Mutations in a nanobody designed against phosphoglycolate phosphatase

The target was phosphoglycolate phosphatase from Gammaproteobacteria, an enzyme that removes phosphate from 2-phosphoglycolate. The site spanned several helices and neighboring loops, mixing hydrophobic side chains with charged and polar ones. All structures and binding effects described here were computational predictions, not laboratory measurements.

Target sequence, possibly a single domain: MNLSNCSAVFFDLDGTLIDSAKDLHFAVNQMLKDLAMAPTNLENIKNWIGNGTLKLVERALTHTNDNTNPDEITLQKAFNLFSNYYRDCVGEYSTLFPGVKELLVELLKNNTKIACITNKPLEFTEFLLQQNMISQFFSVICAGDNVKHKKPNPWPLIHAAESVNVEIKECIMIGDSQHDIAAAKSAGCQVIAVSYGYNHGQDIRQFNPDFVIDSLTELL

Starting nanobody (VHH) sequence: QVQLVESGGGLVQAGGSLRLSCAASGFIFGILSMHWYRQAPGKEREWVAAIYIGLGYTHYADSVKGRFTISRDNAKNTVYLQMNSLKPEDTAVYYCNVKNDRGDEDYIDYWGQGTQVTVSA

The two are predicted to dock like this:
Amino acid sequence: MNLSNCSAVFFDLDGTLIDSAKDLHFAVNQMLKDLAMAPTNLENIKNWIGNGTLKLVERALTHTNDNTNPDEITLQKAFNLFSNYYRDCVGEYSTLFPGVKELLVELLKNNTKIACITNKPLEFTEFLLQQNMISQFFSVICAGDNVKHKKPNPWPLIHAAESVNVEIKECIMIGDSQHDIAAAKSAGCQVIAVSYGYNHGQDIRQFNPDFVIDSLTELL
Amino acid sequence: QVQLVESGGGLVQAGGSLRLSCAASGFIFGILSMHWYRQAPGKEREWVAAIYIGLGYTHYADSVKGRFTISRDNAKNTVYLQMNSLKPEDTAVYYCNVKNDRGDEDYIDYWGQGTQVTVSA
Repeated sequence: MNLSNCSAVFFDLDGTLIDSAKDLHFAVNQMLKDLAMAPTNLENIKNWIGNGTLKLVERALTHTNDNTNPDEITLQKAFNLFSNYYRDCVGEYSTLFPGVKELLVELLKNNTKIACITNKPLEFTEFLLQQNMISQFFSVICAGDNVKHKKPNPWPLIHAAESVNVEIKECIMIGDSQHDIAAAKSAGCQVIAVSYGYNHGQDIRQFNPDFVIDSLTELL
Repeated sequence: QVQLVESGGGLVQAGGSLRLSCAASGFIFGILSMHWYRQAPGKEREWVAAIYIGLGYTHYADSVKGRFTISRDNAKNTVYLQMNSLKPEDTAVYYCNVKNDRGDEDYIDYWGQGTQVTVSA
């Protein structure tokens, strides 16, 4: 399978391009420590990411407090602690998944347009792309807080296609979660799911992507 | 409840400067970014500038880049727009906007009531 006939490729960030769960894990556990609560493990973090930072914090607090939802004051305190820790550690423990740079170079050589489609906040998205030396490949970044609607709504994909002046049917979404698949199907573009990412502990094949791959190197 | 109050608008001659401020009050957490928009008579509301709370990144519309500066006071939940080298086409009602993280739903927009900026030739 190759991408030689598509006009644009859209990538999710967390769990597709960047293995970012370790940064979030560190920040969550520092937050929990400041609140005198038990730490959580990395596998829990991987199951909780994908729905925004506030939901991640809420899930961490609930899990470590005998599944009791936090009150609003506790949630606010925790969110502020997490945000300060994450600001200081973003990028420290994250790495690119295998094949990312090689694939981006190949797409650029073929004049394929490249966009990032993430629910992650724009500032952290831009920072991670720059730190990993891949920001120059992306013509468009659709982040959680610079779009009209987040995934699984098709809006970010349609907007990205318009921004690079290509037809949505000539685009391929590459992502790791059910949200990526739903957005692509609703937008009318093909979707390749990676099996190695973060899908809340569920098998990505259950969501009927057009293709499943175990590594981005399969697209070289 | 979050309330946004803009101030600092007024009448100014072309080439002049104004500083707008927007004070956010009420129960405020989960703020991701603060924005300025503007709407001229008979036109659609257009985005002007943004500042992001985490790392402090700023972004500007091409029409104002180099002339406008967005900033915030971390302690007061206040965002500012310093507008220099004003042109008659900058005449508009300027609106403050806050984007708030609500978890698994679209971000919630809070809007101020606006402040009038008029730039005379």

Residues are numbered sequentially along each chain, not by an antibody convention. Initially, the binder's CDR1 loop lay against target Leu54, Glu72, Leu75 and Gln76 and also reached Asp145. CDR2 gathered around target Glu123, while CDR3 met target Leu54, Lys55 and the loop bearing His149 and Lys150. Each variant was made from and compared with the template, meaning the best design so far.

1. Binder Leu32 to Phe in CDR1, with Gly103 to Asn in CDR3, was predicted to weaken binding. Leu32 had rested on target Asp145, and the Gly103 backbone had hydrogen bonded to target Lys150. The variant could not be placed reliably, so its contacts were unknown. Added bulk or the loss of glycine's flexibility may have been responsible.

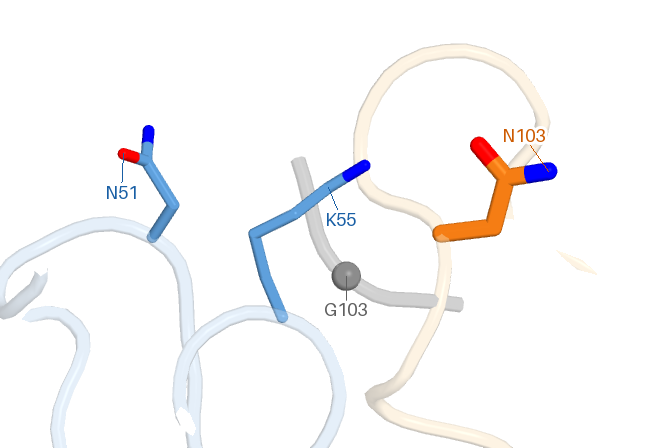
Gly103 to Asn, overlaid on the template pose near target Asn51 and Lys55, with the old side chain gray, the new one orange and target residues blue. Dashes in these pictures mark polar contacts in a single prediction; a bond that most other predictions lack is treated as absent in the text.

2. With binder Leu55 to Tyr in CDR2, predicted affinity fell. The leucine had packed against target Arg87, Glu123, Phe124 and Phe127, with a backbone hydrogen bond to Glu123. No dependable binding geometry emerged for the tyrosine. Its polar hydroxyl may have been poorly accommodated in this partly aromatic patch.

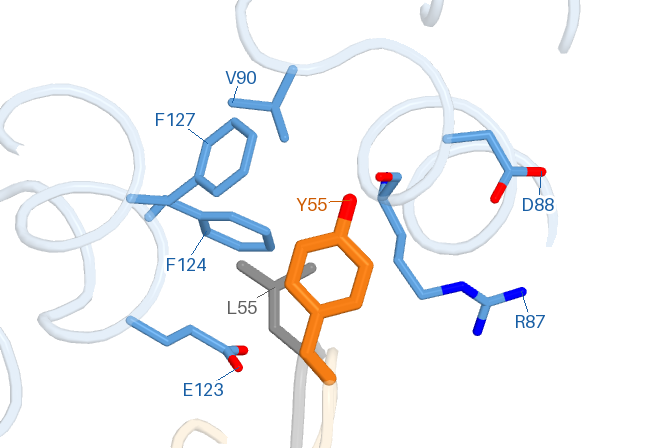
Leu55 to Tyr, overlaid on the template pose near target Arg87, Glu123, Phe124 and Phe127.

3. Binder Asp101 to Ser and Asp106 to Tyr, both in CDR3, together underperformed in silico. Asp101 had hydrogen bonded to the backbone of target Leu54, and Asp106 to target His149 and the Lys150 backbone. The variant's position was uncertain. Removing these carboxylates plausibly loosened the loop's polar attachments, although their separate effects were unresolved.

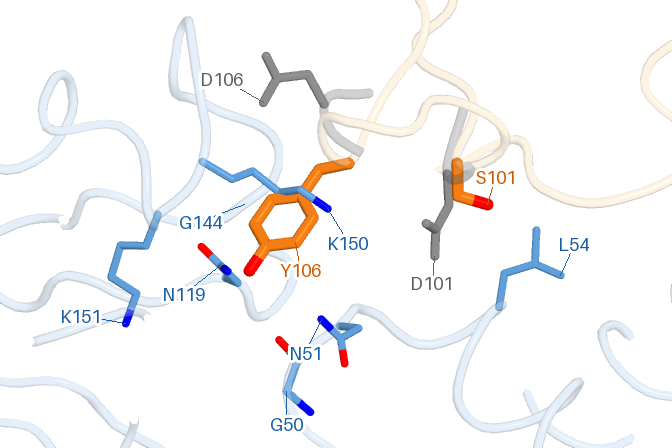
Asp101 to Ser and Asp106 to Tyr, overlaid on the template pose near target Asn51, Leu54 and Lys150.

4. Computed binding went down with binder Phe27 to Trp in CDR1 and Tyr52 to His in CDR2. Phe27 had lain on target Glu72 and Gln76, and Tyr52 on target Leu122 and Glu123. The model found no convincing arrangement for the variant. Both positions stayed aromatic, suggesting that ring size or polarity mattered at one or both.

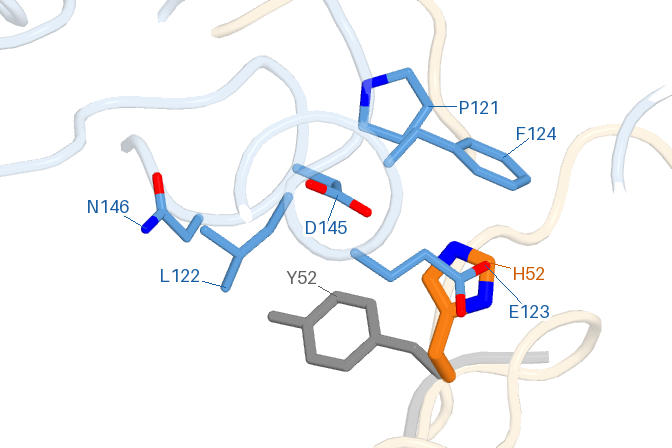
Tyr52 to His, overlaid on the template pose near target Leu122, Glu123 and Asp145.

5. The CDR1 pair of binder Ile28 to His and Phe29 to Ile was disfavored by the calculation. Ile28 had only grazed target Gln76, whereas Phe29 had covered target Leu54, Leu75 and Gln76. Losing that broad ring seemed the likelier cause, but the mutations were not separated and the variant's placement was unreliable.

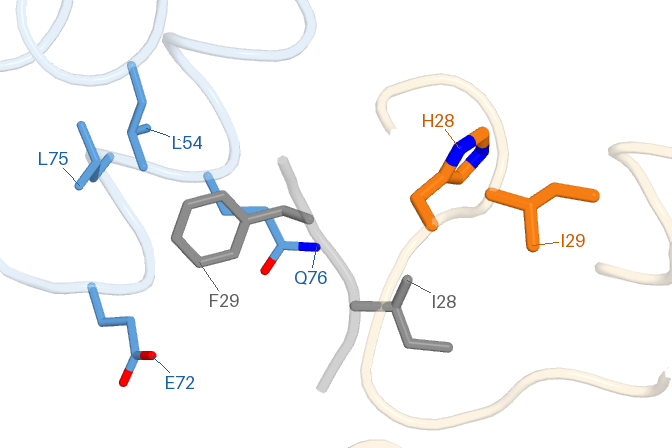
Ile28 to His and Phe29 to Ile, overlaid on the template pose near target Leu54, Leu75 and Gln76.

6. Binder Gly30 to Pro with Ile31 to Phe, also in CDR1, lowered predicted affinity. Gly30 had just brushed target Phe79, and Ile31 had made no persistent contact. These sparse contacts did not explain the result, and no trustworthy complex was obtained. Proline's rigid backbone or the larger neighboring ring might have distorted the loop.

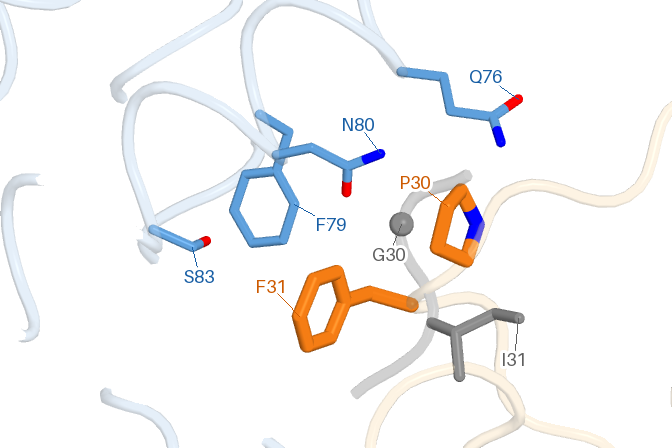
Gly30 to Pro and Ile31 to Phe, with target Gln76, Phe79, Asn80 and Ser83.

7. On its own, binder Asp106 to Ile was predicted to weaken binding. The aspartate had hydrogen bonded to target His149 and the Lys150 backbone, which a hydrocarbon side chain cannot do. Although the variant's geometry was undetermined, the result suggested that this basic target loop preferred a polar, probably acidic, partner.

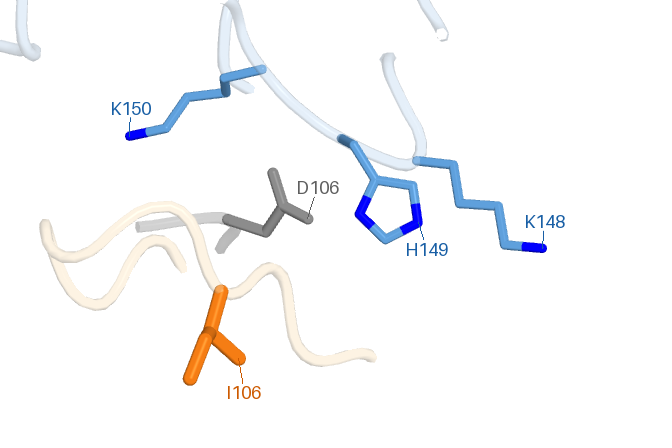
Asp106 to Ile, with target Lys148, His149 and Lys150.

8. Binder Gly54 to Phe and Leu55 to Phe, in CDR2, together outperformed the template in silico. Gly54 had offered only a backbone hydrogen bond to target Glu123. Phe54 kept it, added another to Arg87, and packed against Ser83 and Phe124. Phe55 retained the leucine's partners, including target Phe124 and Phe127. Fuller hydrophobic coverage probably helped, though neither mutation could be credited alone. Both entered the template.

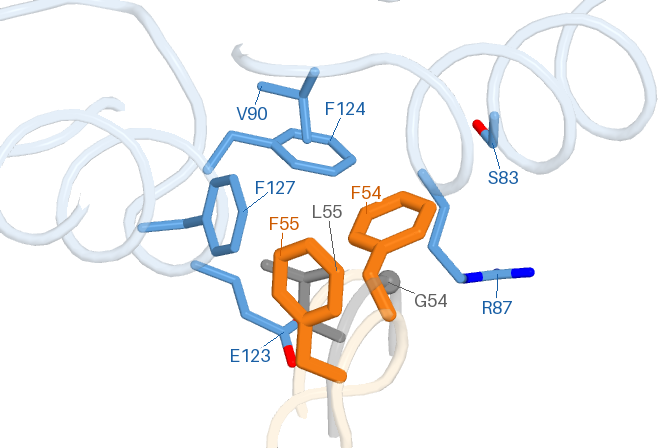
Gly54 to Phe and Leu55 to Phe, with target Ser83, Arg87, Glu123, Phe124 and Phe127.

9. Predicted affinity fell sharply with binder Phe55 to Val and Asp106 to Tyr. Phe55 had packed on target Arg87, Glu123, Phe124 and Phe127, while Asp106 had engaged target His149 and Lys150. The variant lacked a credible docked structure. Valine was probably too short to span the patch, and tyrosine removed the carboxylate, so CDR2 and CDR3 may both have suffered.

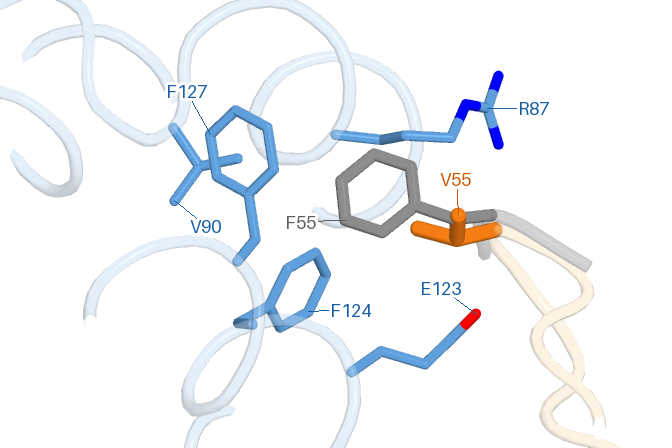
Phe55 to Val, with target Arg87, Glu123, Phe124 and Phe127.

10. Binder Gly30 to Phe raised predicted affinity. Where glycine had merely skimmed target Phe79, the ring packed against Leu54, Leu75, Gln76 and Phe79, and its backbone hydrogen bonded to Gln76. It took over Leu54 and Leu75 from binder Phe29, apparently filling that hydrophobic surface better. Hydrogen bonds also appeared from binder Ser33 to the target Asp145 backbone, and from the binder Ile53 and Tyr57 backbones to target Glu123. This variant became the template.

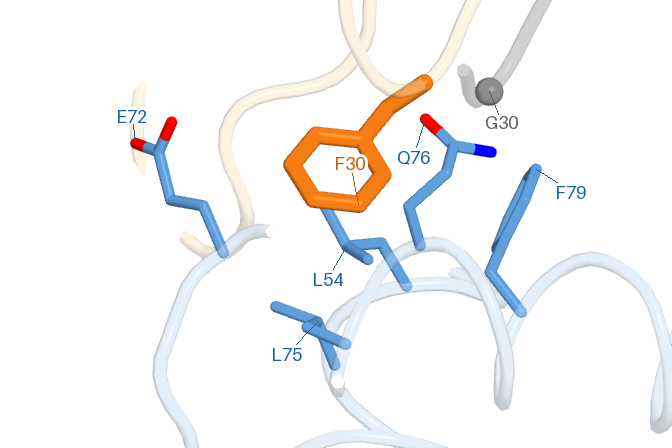
Gly30 to Phe, with target Leu54, Leu75, Gln76 and Phe79.

11. Binder Ile31 to Phe, now alone, underperformed in silico. Ile31 had lightly touched target Phe79 in this template, but the phenylalanine found no lasting partner. The hydrogen bonds from binder Phe30 to target Gln76 and binder Ser33 to target Asp145 disappeared. The larger ring seemed to unsettle CDR1 without adding to the interface.

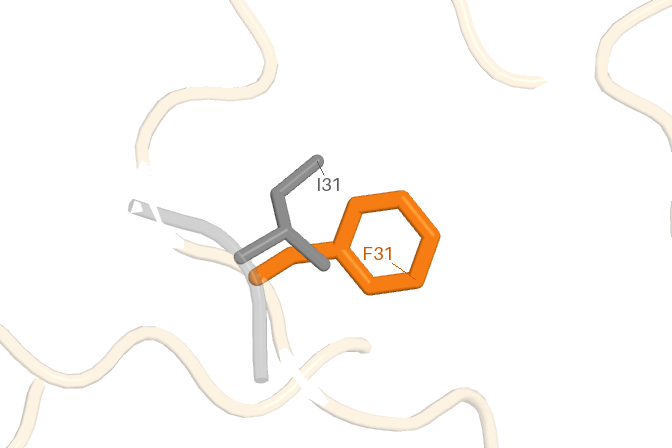
Ile31 to Phe, with no target residue near enough to be drawn.

12. Combining binder Ile31 to Phe with Ile53 to Ser in CDR2 brought computed binding down. Phe31 again made no stable contact, and binder Phe30 lost its hydrogen bond to target Gln76. Ser53 preserved the isoleucine's backbone bond to target Glu123. Phe31 could have accounted for the decline, leaving the serine's effect unclear.

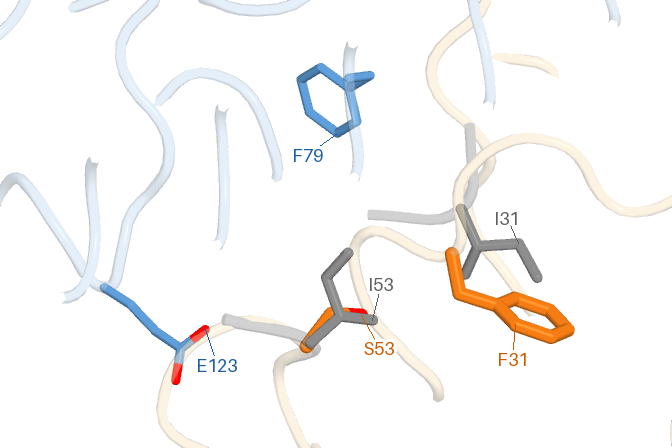
Ile31 to Phe and Ile53 to Ser, with target Phe79 and Glu123.

13. The calculation disfavored binder Asn100 to Leu in CDR3. Neither side chain contacted the target consistently, so the effect was presumably indirect, perhaps through loop shape. Binder Phe27 replaced Phe29 against target Glu72, and binder Tyr107 gained packing on target Asp145. However, the hydrogen bonds from binder Phe30 to target Gln76 and binder Ser33 to target Asp145 were lost.

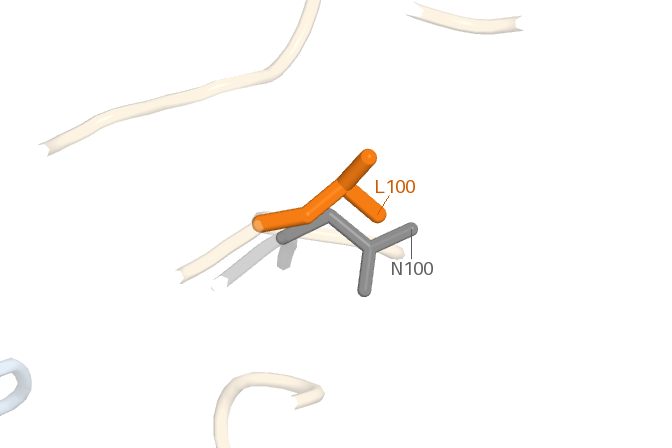
Asn100 to Leu, with no target residue within drawing distance.

14. Binder Tyr52 to Leu with Phe55 to Leu was predicted to weaken binding greatly. Tyr52 had stretched across target Leu122, Glu123, Asp145 and Asn146, and Phe55 had lain against target Phe124 and Phe127. The variant could not be positioned with confidence. Leucine at 55 had supported a pose in the starting design, which cast suspicion on losing Tyr52, or on losing both rings together.

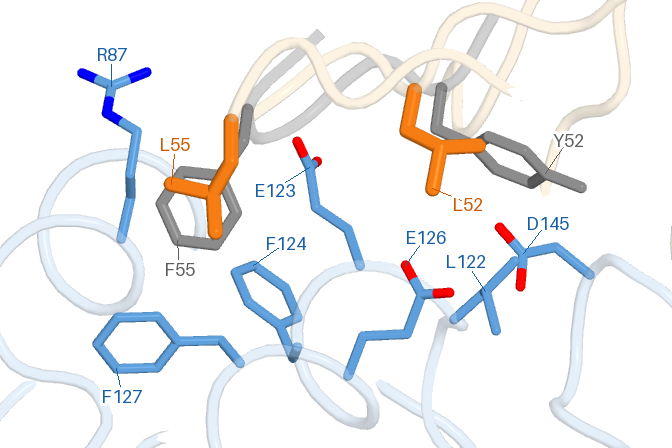
Tyr52 to Leu and Phe55 to Leu, with target Leu122, Glu123, Phe124, Phe127 and Asp145.

15. Computed binding dropped steeply with binder Ser33 to Arg in CDR1 and Ile53 to Arg in CDR2. Arg33 kept the hydrogen bond to the target Asp145 backbone, while Arg53 kept its backbone bond to target Glu123 and gained a bond to Asn80. Elsewhere, binder Phe30 and Tyr57 lost their hydrogen bonds to target Gln76 and Glu123, respectively, and binder Tyr52 left Asp145. Neither arginine formed a salt bridge with the nearby acids, and their bulk may have displaced neighbors.

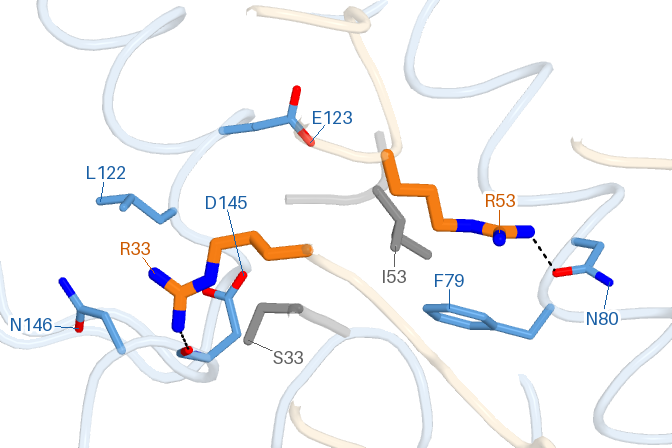
Ser33 to Arg and Ile53 to Arg, with target Asn80, Glu123 and Asp145.

16. Binder Phe54 to Val in CDR2, with Tyr107 to Gly in CDR3, was predicted to strengthen binding. Val54 kept the packing on target Ser83, Glu123 and Phe124 and the backbone bond to Glu123, exchanging Phe79 and Pro121 for Arg87. Gly107 gave up the tyrosine's packing on target Val147 and Lys148. Binder Ser33 and Tyr52 also lost contact with target Asp145, and binder Ile53 lost its bond to Glu123. The contacts did not readily explain the gain, although smaller side chains may have eased the fit. Both mutations were retained.

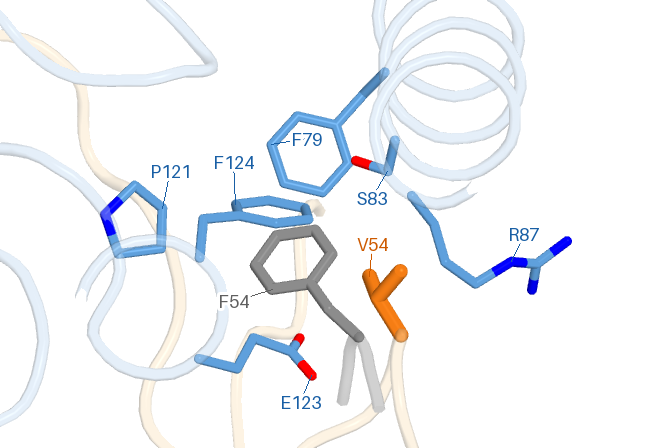
Phe54 to Val, with target Ser83, Arg87, Glu123 and Phe124.

Variant 16 was the best design overall. It carried Gly30 to Phe, Gly54 to Val, Leu55 to Phe and Tyr107 to Gly, far outperformed the starting nanobody in silico, and had a confidently predicted interface.

Final nanobody sequence: QVQLVESGGGLVQAGGSLRLSCAASGFIFFILSMHWYRQAPGKEREWVAAIYIVFGYTHYADSVKGRFTISRDNAKNTVYLQMNSLKPEDTAVYYCNVKNDRGDEDGIDYWGQGTQVTVSA

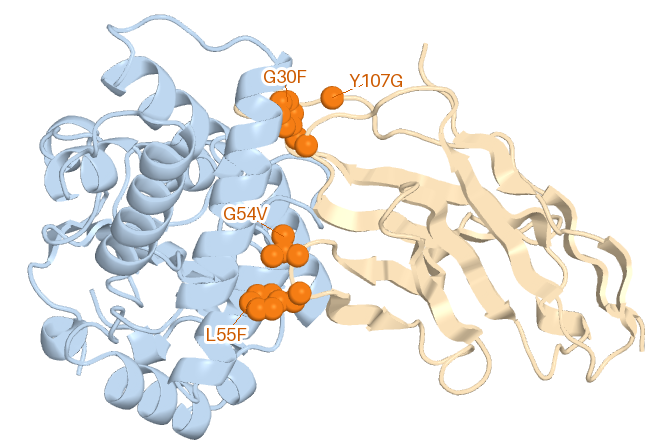
The final complex, with the target pale blue, the binder pale orange and side chains differing from the start as orange spheres.

For this target, the predictions favored hydrophobic coverage of two patches, supported by polar contacts. On target Leu54, Leu75, Gln76 and Phe79, they favored phenylalanine at binder position 30, the only improvement isolated to a single mutation, with Phe27 and Phe29 alongside on Gln76. Around target Arg87, Glu123, Phe124 and Phe127, the preferred designs had phenylalanine at binder 55, valine or phenylalanine at 54 and tyrosine at 52, with the backbones of 54 and 55 hydrogen bonding to Glu123. Binder His59 bonded to nearby target Glu126. CDR3 retained acidic side chains: binder Asp101 at the target Leu54 backbone, Asp104 in a salt bridge with target Lys55, and Asp106 at target His149. An aromatic residue at binder 107 appeared dispensable.

The predictions argued against binder Tyr55, Phe31, Leu100 and Ile106, each disfavored alone. With less certainty, because the mutations came in pairs, they also argued against shrinking binder positions 29, 52 or 55 and against arginines at 33 and 53.